Engineer: The target is a Micrococcales protein containing a bacteriophage CI repressor N-terminal domain. Its site is a patch of helices and loops, and the binder is an antibody Fv, numbered sequentially along each chain.

Target: MTNGITPSVEEKIFSRQDLAERYGVPVQTISIWKQKGYGPRSFRAGKYTRYRLSDILAWEESQVDASE

Starting binder: VH: QVQLVQSGAEVKKPGASVKVSCKASGYTFTTDFMHWVRQAPGQGLEWMGRIDPYYGSAKYAPRLQDRVTMTRDTSTSTVYMELSSLRSEDTAVYYCARQGFDLTTILYDLWYWGQGTTVTVSS VL: DVVMTQSPLSLPVTLGQPASISCKSSQSVYELLGESQLNWFQQRPGQSPRRLIYKASKRDSGVPDRFSGSGSGTDFTLKISRVEAEDVGVYYCMQQTPSPATFGQGTRLEIK

Analyst: Every structure and outcome here is a computational prediction, and none comes from an assay.

Engineer: With the start as template, does leucine in place of heavy Asp32, with serine in place of light Thr97, favour binding?

Analyst: It strongly disfavours predicted binding. Asp32 only grazes target Pro26 and Thr97 has no steady contact, so the contacts don't explain why this mutant lacks a reliable pose.

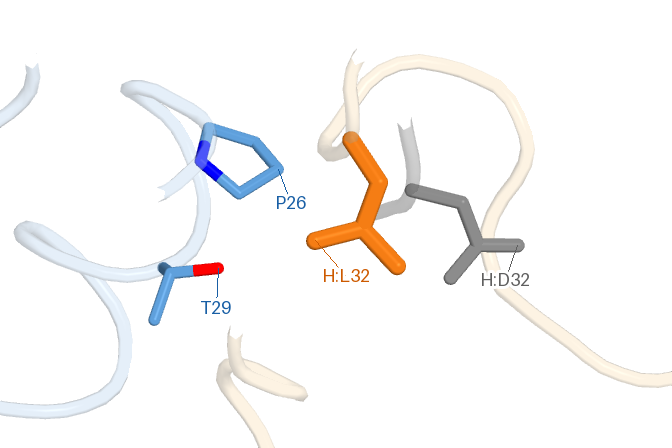
Leucine in place of heavy Asp32, overlaid on the template's pose near target Pro26 and Thr29, with the old side chain gray, the new orange and the target blue. Throughout, dashed lines are the polar contacts of just the one model drawn; the description keeps to bonds found in a majority of the models.

Engineer: Would you keep isoleucine in place of heavy Leu103, with aspartate in place of heavy Leu107?

Analyst: Either way; modelled binding hardly shifts, so the template stays. Isoleucine still packs against target Ile32, and backbone hydrogen bonds appear from heavy Ile103 and Ile106 to target Trp33 and Tyr38, respectively. Position 107 loses its faint touch on Tyr38.

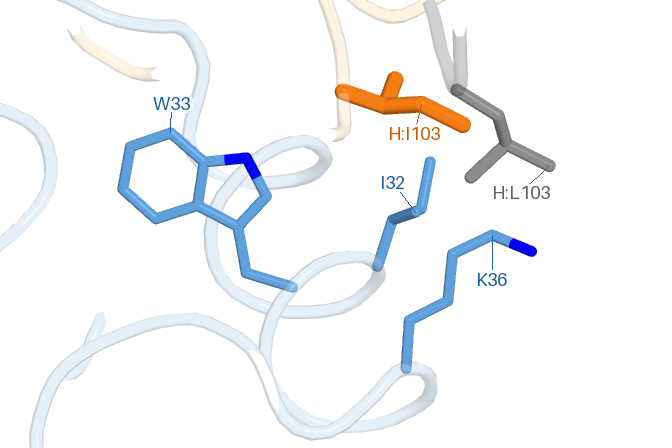
Isoleucine in place of heavy Leu103, near target Ile32, Trp33 and Lys36.

Engineer: Is binding diminished with asparagine in place of heavy Thr30 and phenylalanine in place of heavy Asp52?

Analyst: Yes, greatly, by prediction. Thr30 skims target Gln28, and Asp52 skims Pro26 and Val27. The mutant cannot be placed confidently, perhaps because the ring needs more room.

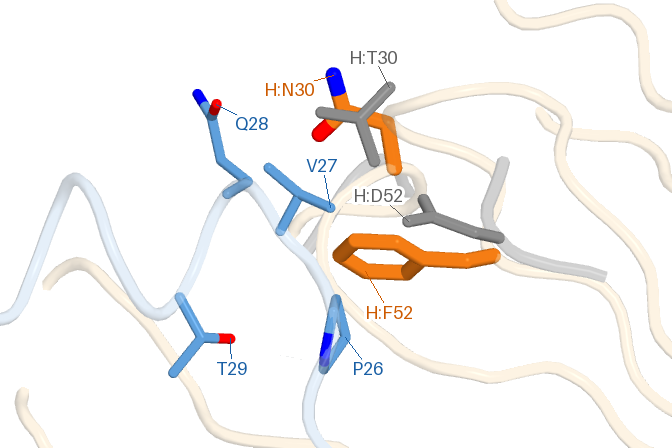
Heavy Asn30 and Phe52, overlaid on the template's pose near target Pro26 through Thr29.

Engineer: Does tryptophan in place of light Tyr30, with serine in place of light Thr97, favour binding?

Analyst: It disfavours computed binding. Tyr30 hydrogen-bonds to the backbone of target Arg22, which tryptophan may not manage. The new pose is uncertain, though, and Ser97 could share the blame.

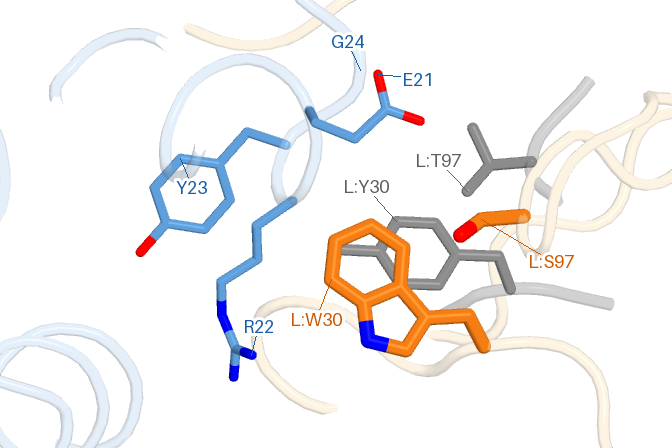
Light Trp30 and Ser97, with target Glu21 through Gly24.

Engineer: Keep or drop aspartate in place of heavy Thr31, with tyrosine in place of heavy Phe101?

Analyst: Drop it; predicted binding suffers badly. Thr31 brushes the target around Gln28, while Phe101 rests on target Val25 and Pro26. No dependable pose remains; an added hydroxyl may suit that nonpolar patch poorly.

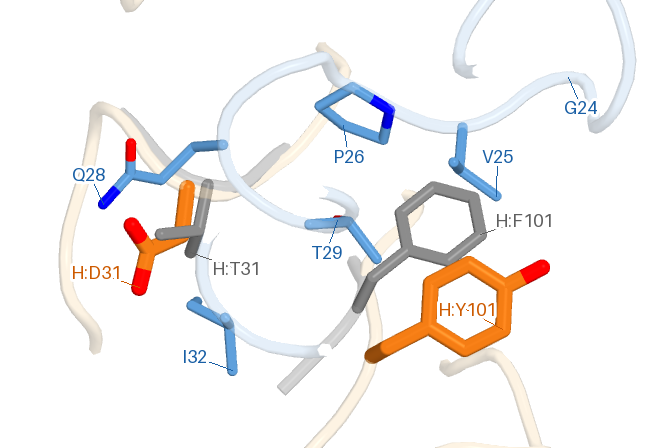
Heavy Asp31 and Tyr101, near target Val25, Pro26 and Gln28.

Engineer: Is binding diminished with histidine in place of heavy Thr31 and asparagine in place of heavy Phe33?

Analyst: Yes, sharply in the model, with no settled pose. Phe33 also covers target Val25 and Pro26, and a small polar amide probably cannot replace that ring, though histidine may contribute.

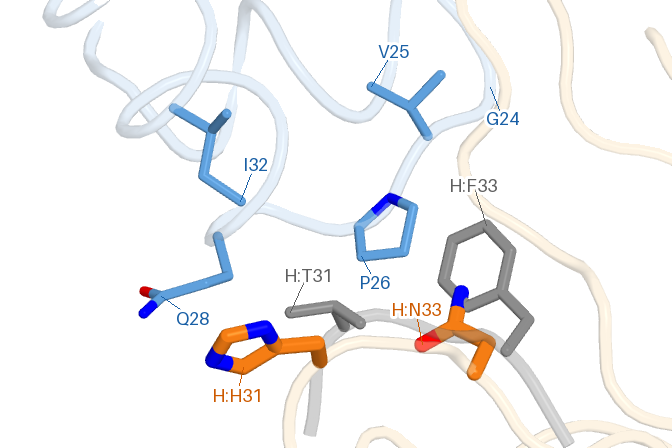
Heavy His31 and Asn33, overlaid on the template's pose near target Val25, Pro26 and Gln28.

Engineer: Do phenylalanine in place of heavy Lys59 and lysine in place of light Leu32 favour binding?

Analyst: They heavily disfavour expected binding. Lys59 forms a salt bridge with target Glu21, and Leu32 lies against target Tyr23. The new pose is unresolved, but removing a paired charge and charging a hydrophobic contact could both hurt.

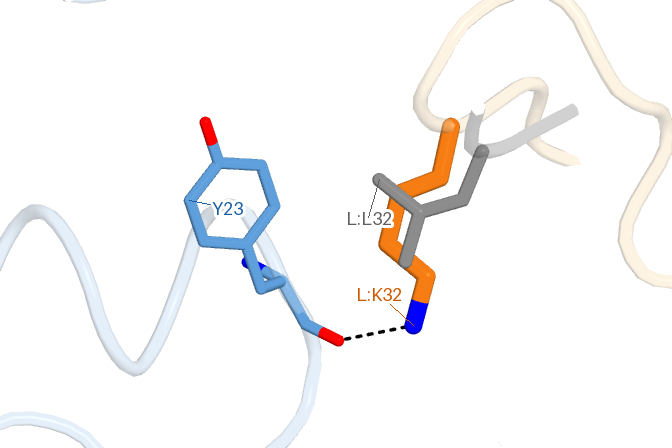
Lysine in place of light Leu32, near target Tyr23.

Engineer: Would you keep tyrosine in place of heavy Lys59, with valine in place of heavy Leu107?

Analyst: Drop it; computed binding suffers and the pose is doubtful. Leu107 only grazes target Tyr38, so losing the salt bridge seems the likelier cause.

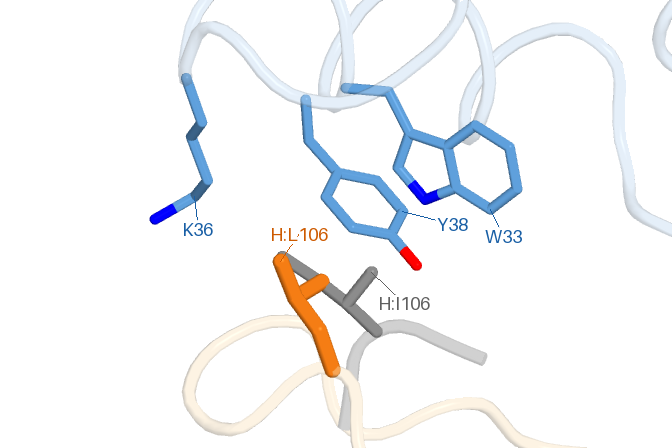
Leucine in place of heavy Ile106, near target Trp33, Lys36 and Tyr38.

Engineer: Before that pair in the series come aspartate in place of heavy Thr31 and leucine in place of heavy Ile106. Is binding diminished there?

Analyst: Yes, greatly, by prediction. Ile106 fits against target Trp33 and Tyr38, and the mutant has no trustworthy pose. Leucine is similarly hydrophobic, so branching may matter, although Asp31 changes too. The predicted loss is larger than for heavy Tyr59 with Val107, and neither pair enters the template.

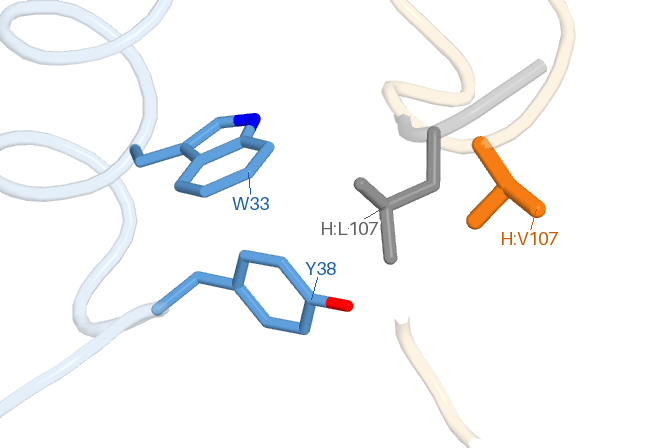
Valine in place of heavy Leu107, near target Trp33 and Tyr38.

Engineer: Do phenylalanine in place of heavy Tyr55 and tyrosine in place of heavy Phe101 favour binding?

Analyst: They disfavour modelled binding. Tyr55 leans on target Val27, and the new contacts are uncertain. Both mutants carrying Tyr101 lose ground, which casts suspicion on its hydroxyl without isolating it.

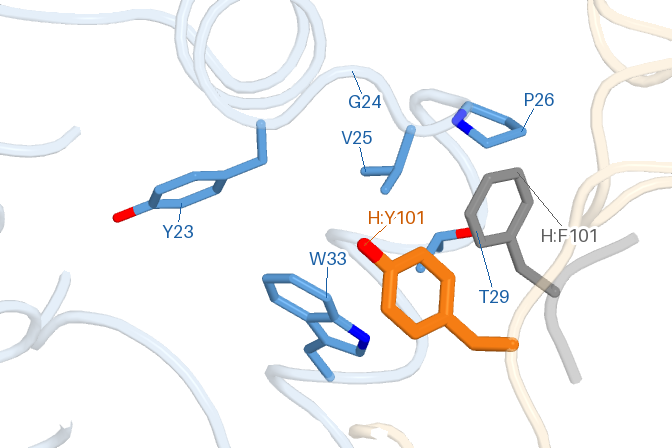
Tyrosine in place of heavy Phe101, near target Val25, Pro26 and Thr29.

Engineer: Keep or drop proline in place of heavy Leu103, with asparagine in place of heavy Thr105?

Analyst: Keep it; predicted binding improves, and this becomes the template. Position 103 trades target Ile32 for packing against Lys36 and a backbone hydrogen bond to Trp33. Position 105, previously without steady contact, brushes target Trp33 and Tyr38, while heavy Asp102 and Ile106 gain backbone hydrogen bonds to those two, respectively. Proline may stiffen the loop in a useful shape.

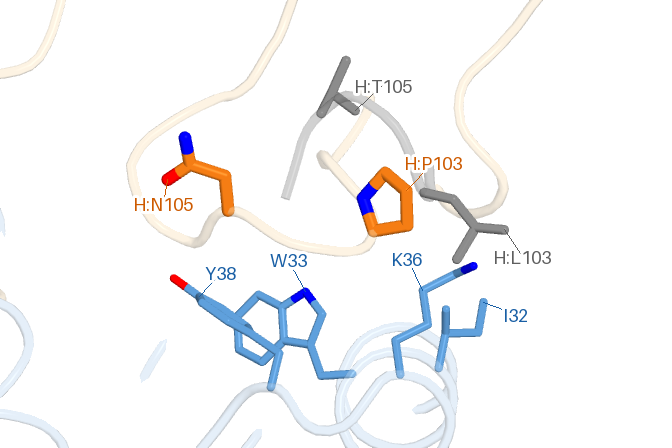
Heavy Pro103 and Asn105, near target Ile32, Trp33, Lys36 and Tyr38.

Engineer: Is binding diminished with aspartate in place of heavy Thr31 and threonine in place of heavy Tyr55?

Analyst: No; it is predicted to be enhanced, and both join the template. Their packing against target Ile32 and Val27 loosens, and heavy Pro103 loses its packing on target Lys36, while heavy Thr104 gains target Tyr38. That hardly explains the gain, but Asp31 is evidently tolerable here, suggesting its earlier partners caused those losses.

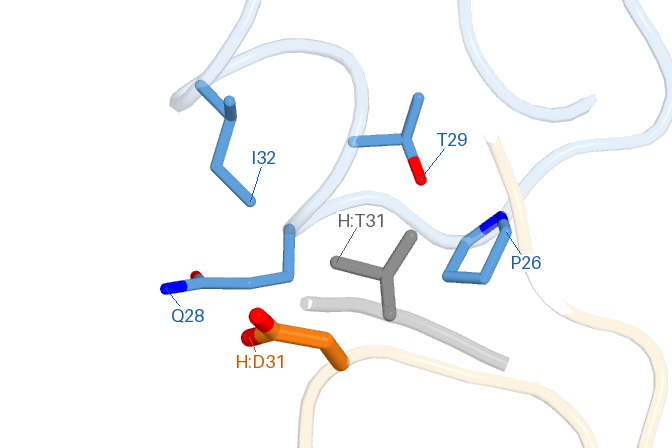
Aspartate in place of heavy Thr31, near target Pro26, Gln28, Thr29 and Ile32.

Engineer: Do tryptophan in place of heavy Ile106 and isoleucine in place of light Leu33 favour binding?

Analyst: They strongly disfavour computed binding. In the template, Ile106 nestles among target Tyr23, Trp33, Tyr38 and Trp59, and Leu33 meets target Glu60, Gln63 and Val64. No convincing pose survives, plausibly because tryptophan overfills that aromatic pocket.

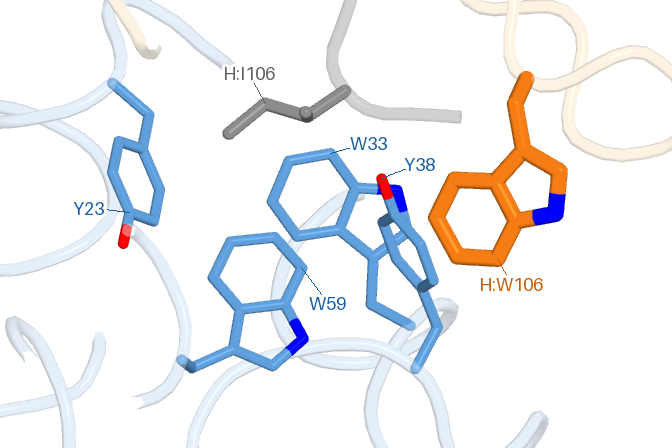
Heavy Trp106, overlaid on the template's pose near target Tyr23, Trp33, Tyr38 and Trp59.

Engineer: Would you keep aspartate in place of heavy Asn105, with serine in place of light Pro100?

Analyst: Either way; expected binding is about level, and the template stands. Neither new residue holds a contact, but the pose shifts. Heavy Asp31, Phe33 and Asp52 gain target Gln28, Gly24 and the Val27 backbone, respectively. Heavy Phe101 loses target Val25 and Pro26, and heavy Asp102 loses its bond to Trp33, so the changes may cancel.

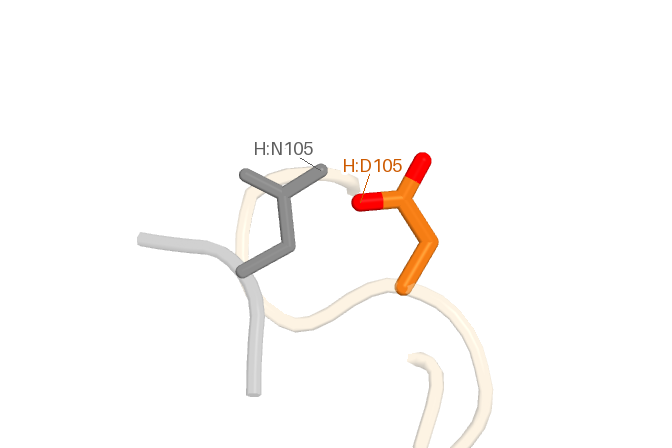
Aspartate in place of heavy Asn105, with the old binder overlaid on the new pose and no target residue close enough to draw.

Engineer: Is binding diminished with lysine in place of heavy Tyr108 and serine in place of heavy Leu110?

Analyst: No; modelled binding is enhanced, and both enter the template. Neither position steadily contacts the target before or after, but heavy Phe101 gains packing against target Thr29. The effect may be indirect, through loop shape.

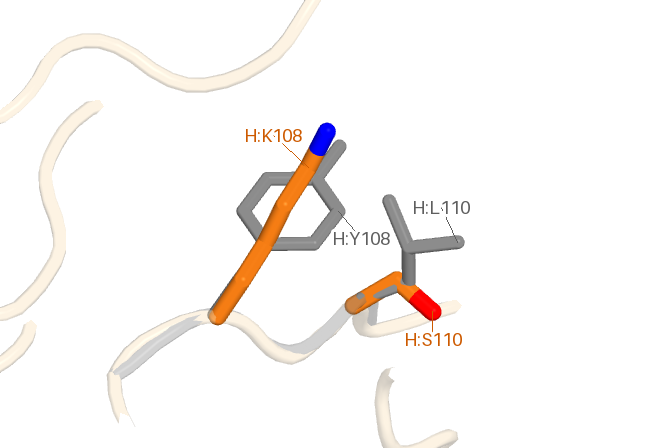
Heavy Lys108 and Ser110, with no target residue close enough to draw.

Engineer: Do arginine in place of heavy Tyr54 and threonine in place of heavy Ile106 favour binding?

Analyst: They strongly disfavour predicted binding. Arginine preserves the packing against target Gln28, but threonine gives up the aromatic pocket and merely grazes Tyr38, probably being too small and polar. Heavy Phe101, Asp102 and Thr104 also lose target Thr29, Trp33 and Lys36, respectively.

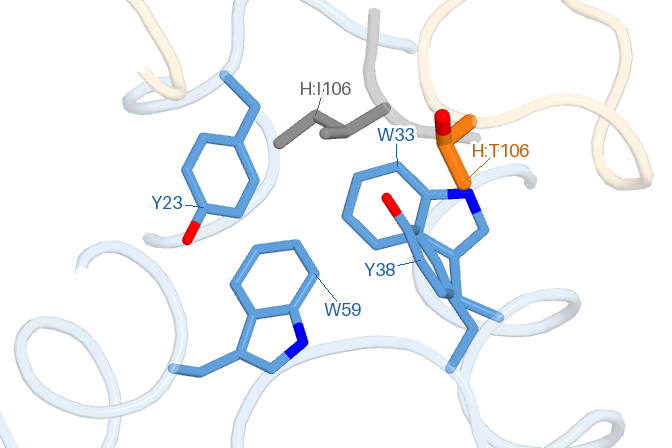
Threonine in place of heavy Ile106, near target Tyr23, Trp33, Tyr38 and Trp59.

Engineer: Keep or drop phenylalanine in place of both heavy Thr104 and light Glu35?

Analyst: Either way; computed binding barely moves, so the template is unchanged. Position 104 retains target Lys36 but loses Tyr38, while position 35 goes from no steady contact to brushing target Ser67.

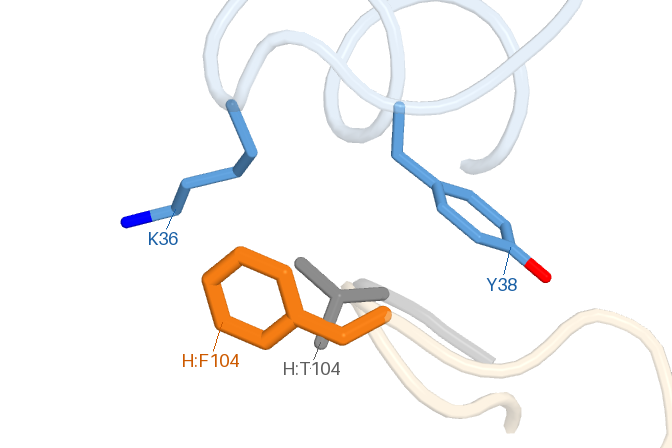
Phenylalanine in place of heavy Thr104, near target Lys36 and Tyr38.

Engineer: Which design is best overall?

Analyst: The template carrying heavy Asp31, Thr55, Pro103, Asn105, Lys108 and Ser110. It is predicted to bind far better than the start, with a confidently modelled interface.

Final binder: VH: QVQLVQSGAEVKKPGASVKVSCKASGYTFTDDFMHWVRQAPGQGLEWMGRIDPYTGSAKYAPRLQDRVTMTRDTSTSTVYMELSSLRSEDTAVYYCARQGFDPTNILKDSWYWGQGTTVTVSS VL: DVVMTQSPLSLPVTLGQPASISCKSSQSVYELLGESQLNWFQQRPGQSPRRLIYKASKRDSGVPDRFSGSGSGTDFTLKISRVEAEDVGVYYCMQQTPSPATFGQGTRLEIK

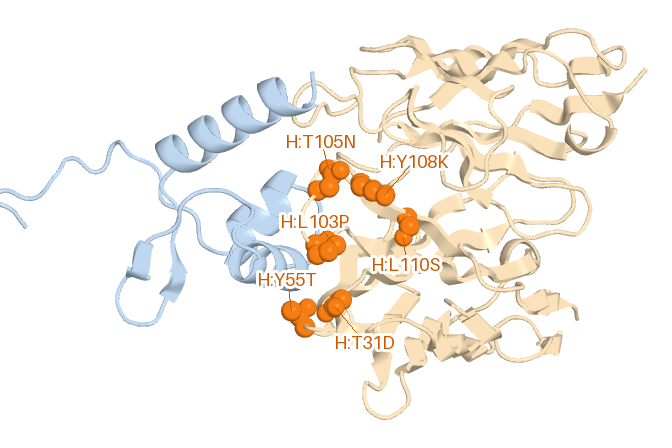
The final complex, with the target pale blue, the binder pale orange and side chains that differ from the start as orange spheres.

Engineer: What does this target want from a binder?

Analyst: The predictions favour isoleucine at heavy 106, among target Tyr23, Trp33, Tyr38 and Trp59, in a loop making backbone hydrogen bonds to Trp33 and Tyr38. They favour phenylalanines at heavy 33 and 101 over target Val25 and Pro26. On the light chain, they favour Tyr30 bonding to the backbone of target Arg22, Leu32 against target Tyr23, and Leu33 along the target helix bearing Gln63.

They argue against enlarging, rebranching or adding polarity at heavy 106, putting polar groups on the hydrophobic contacts, and placing aromatics at heavy 52 or 59. Because the mutations come in pairs, each single-position preference remains an inference.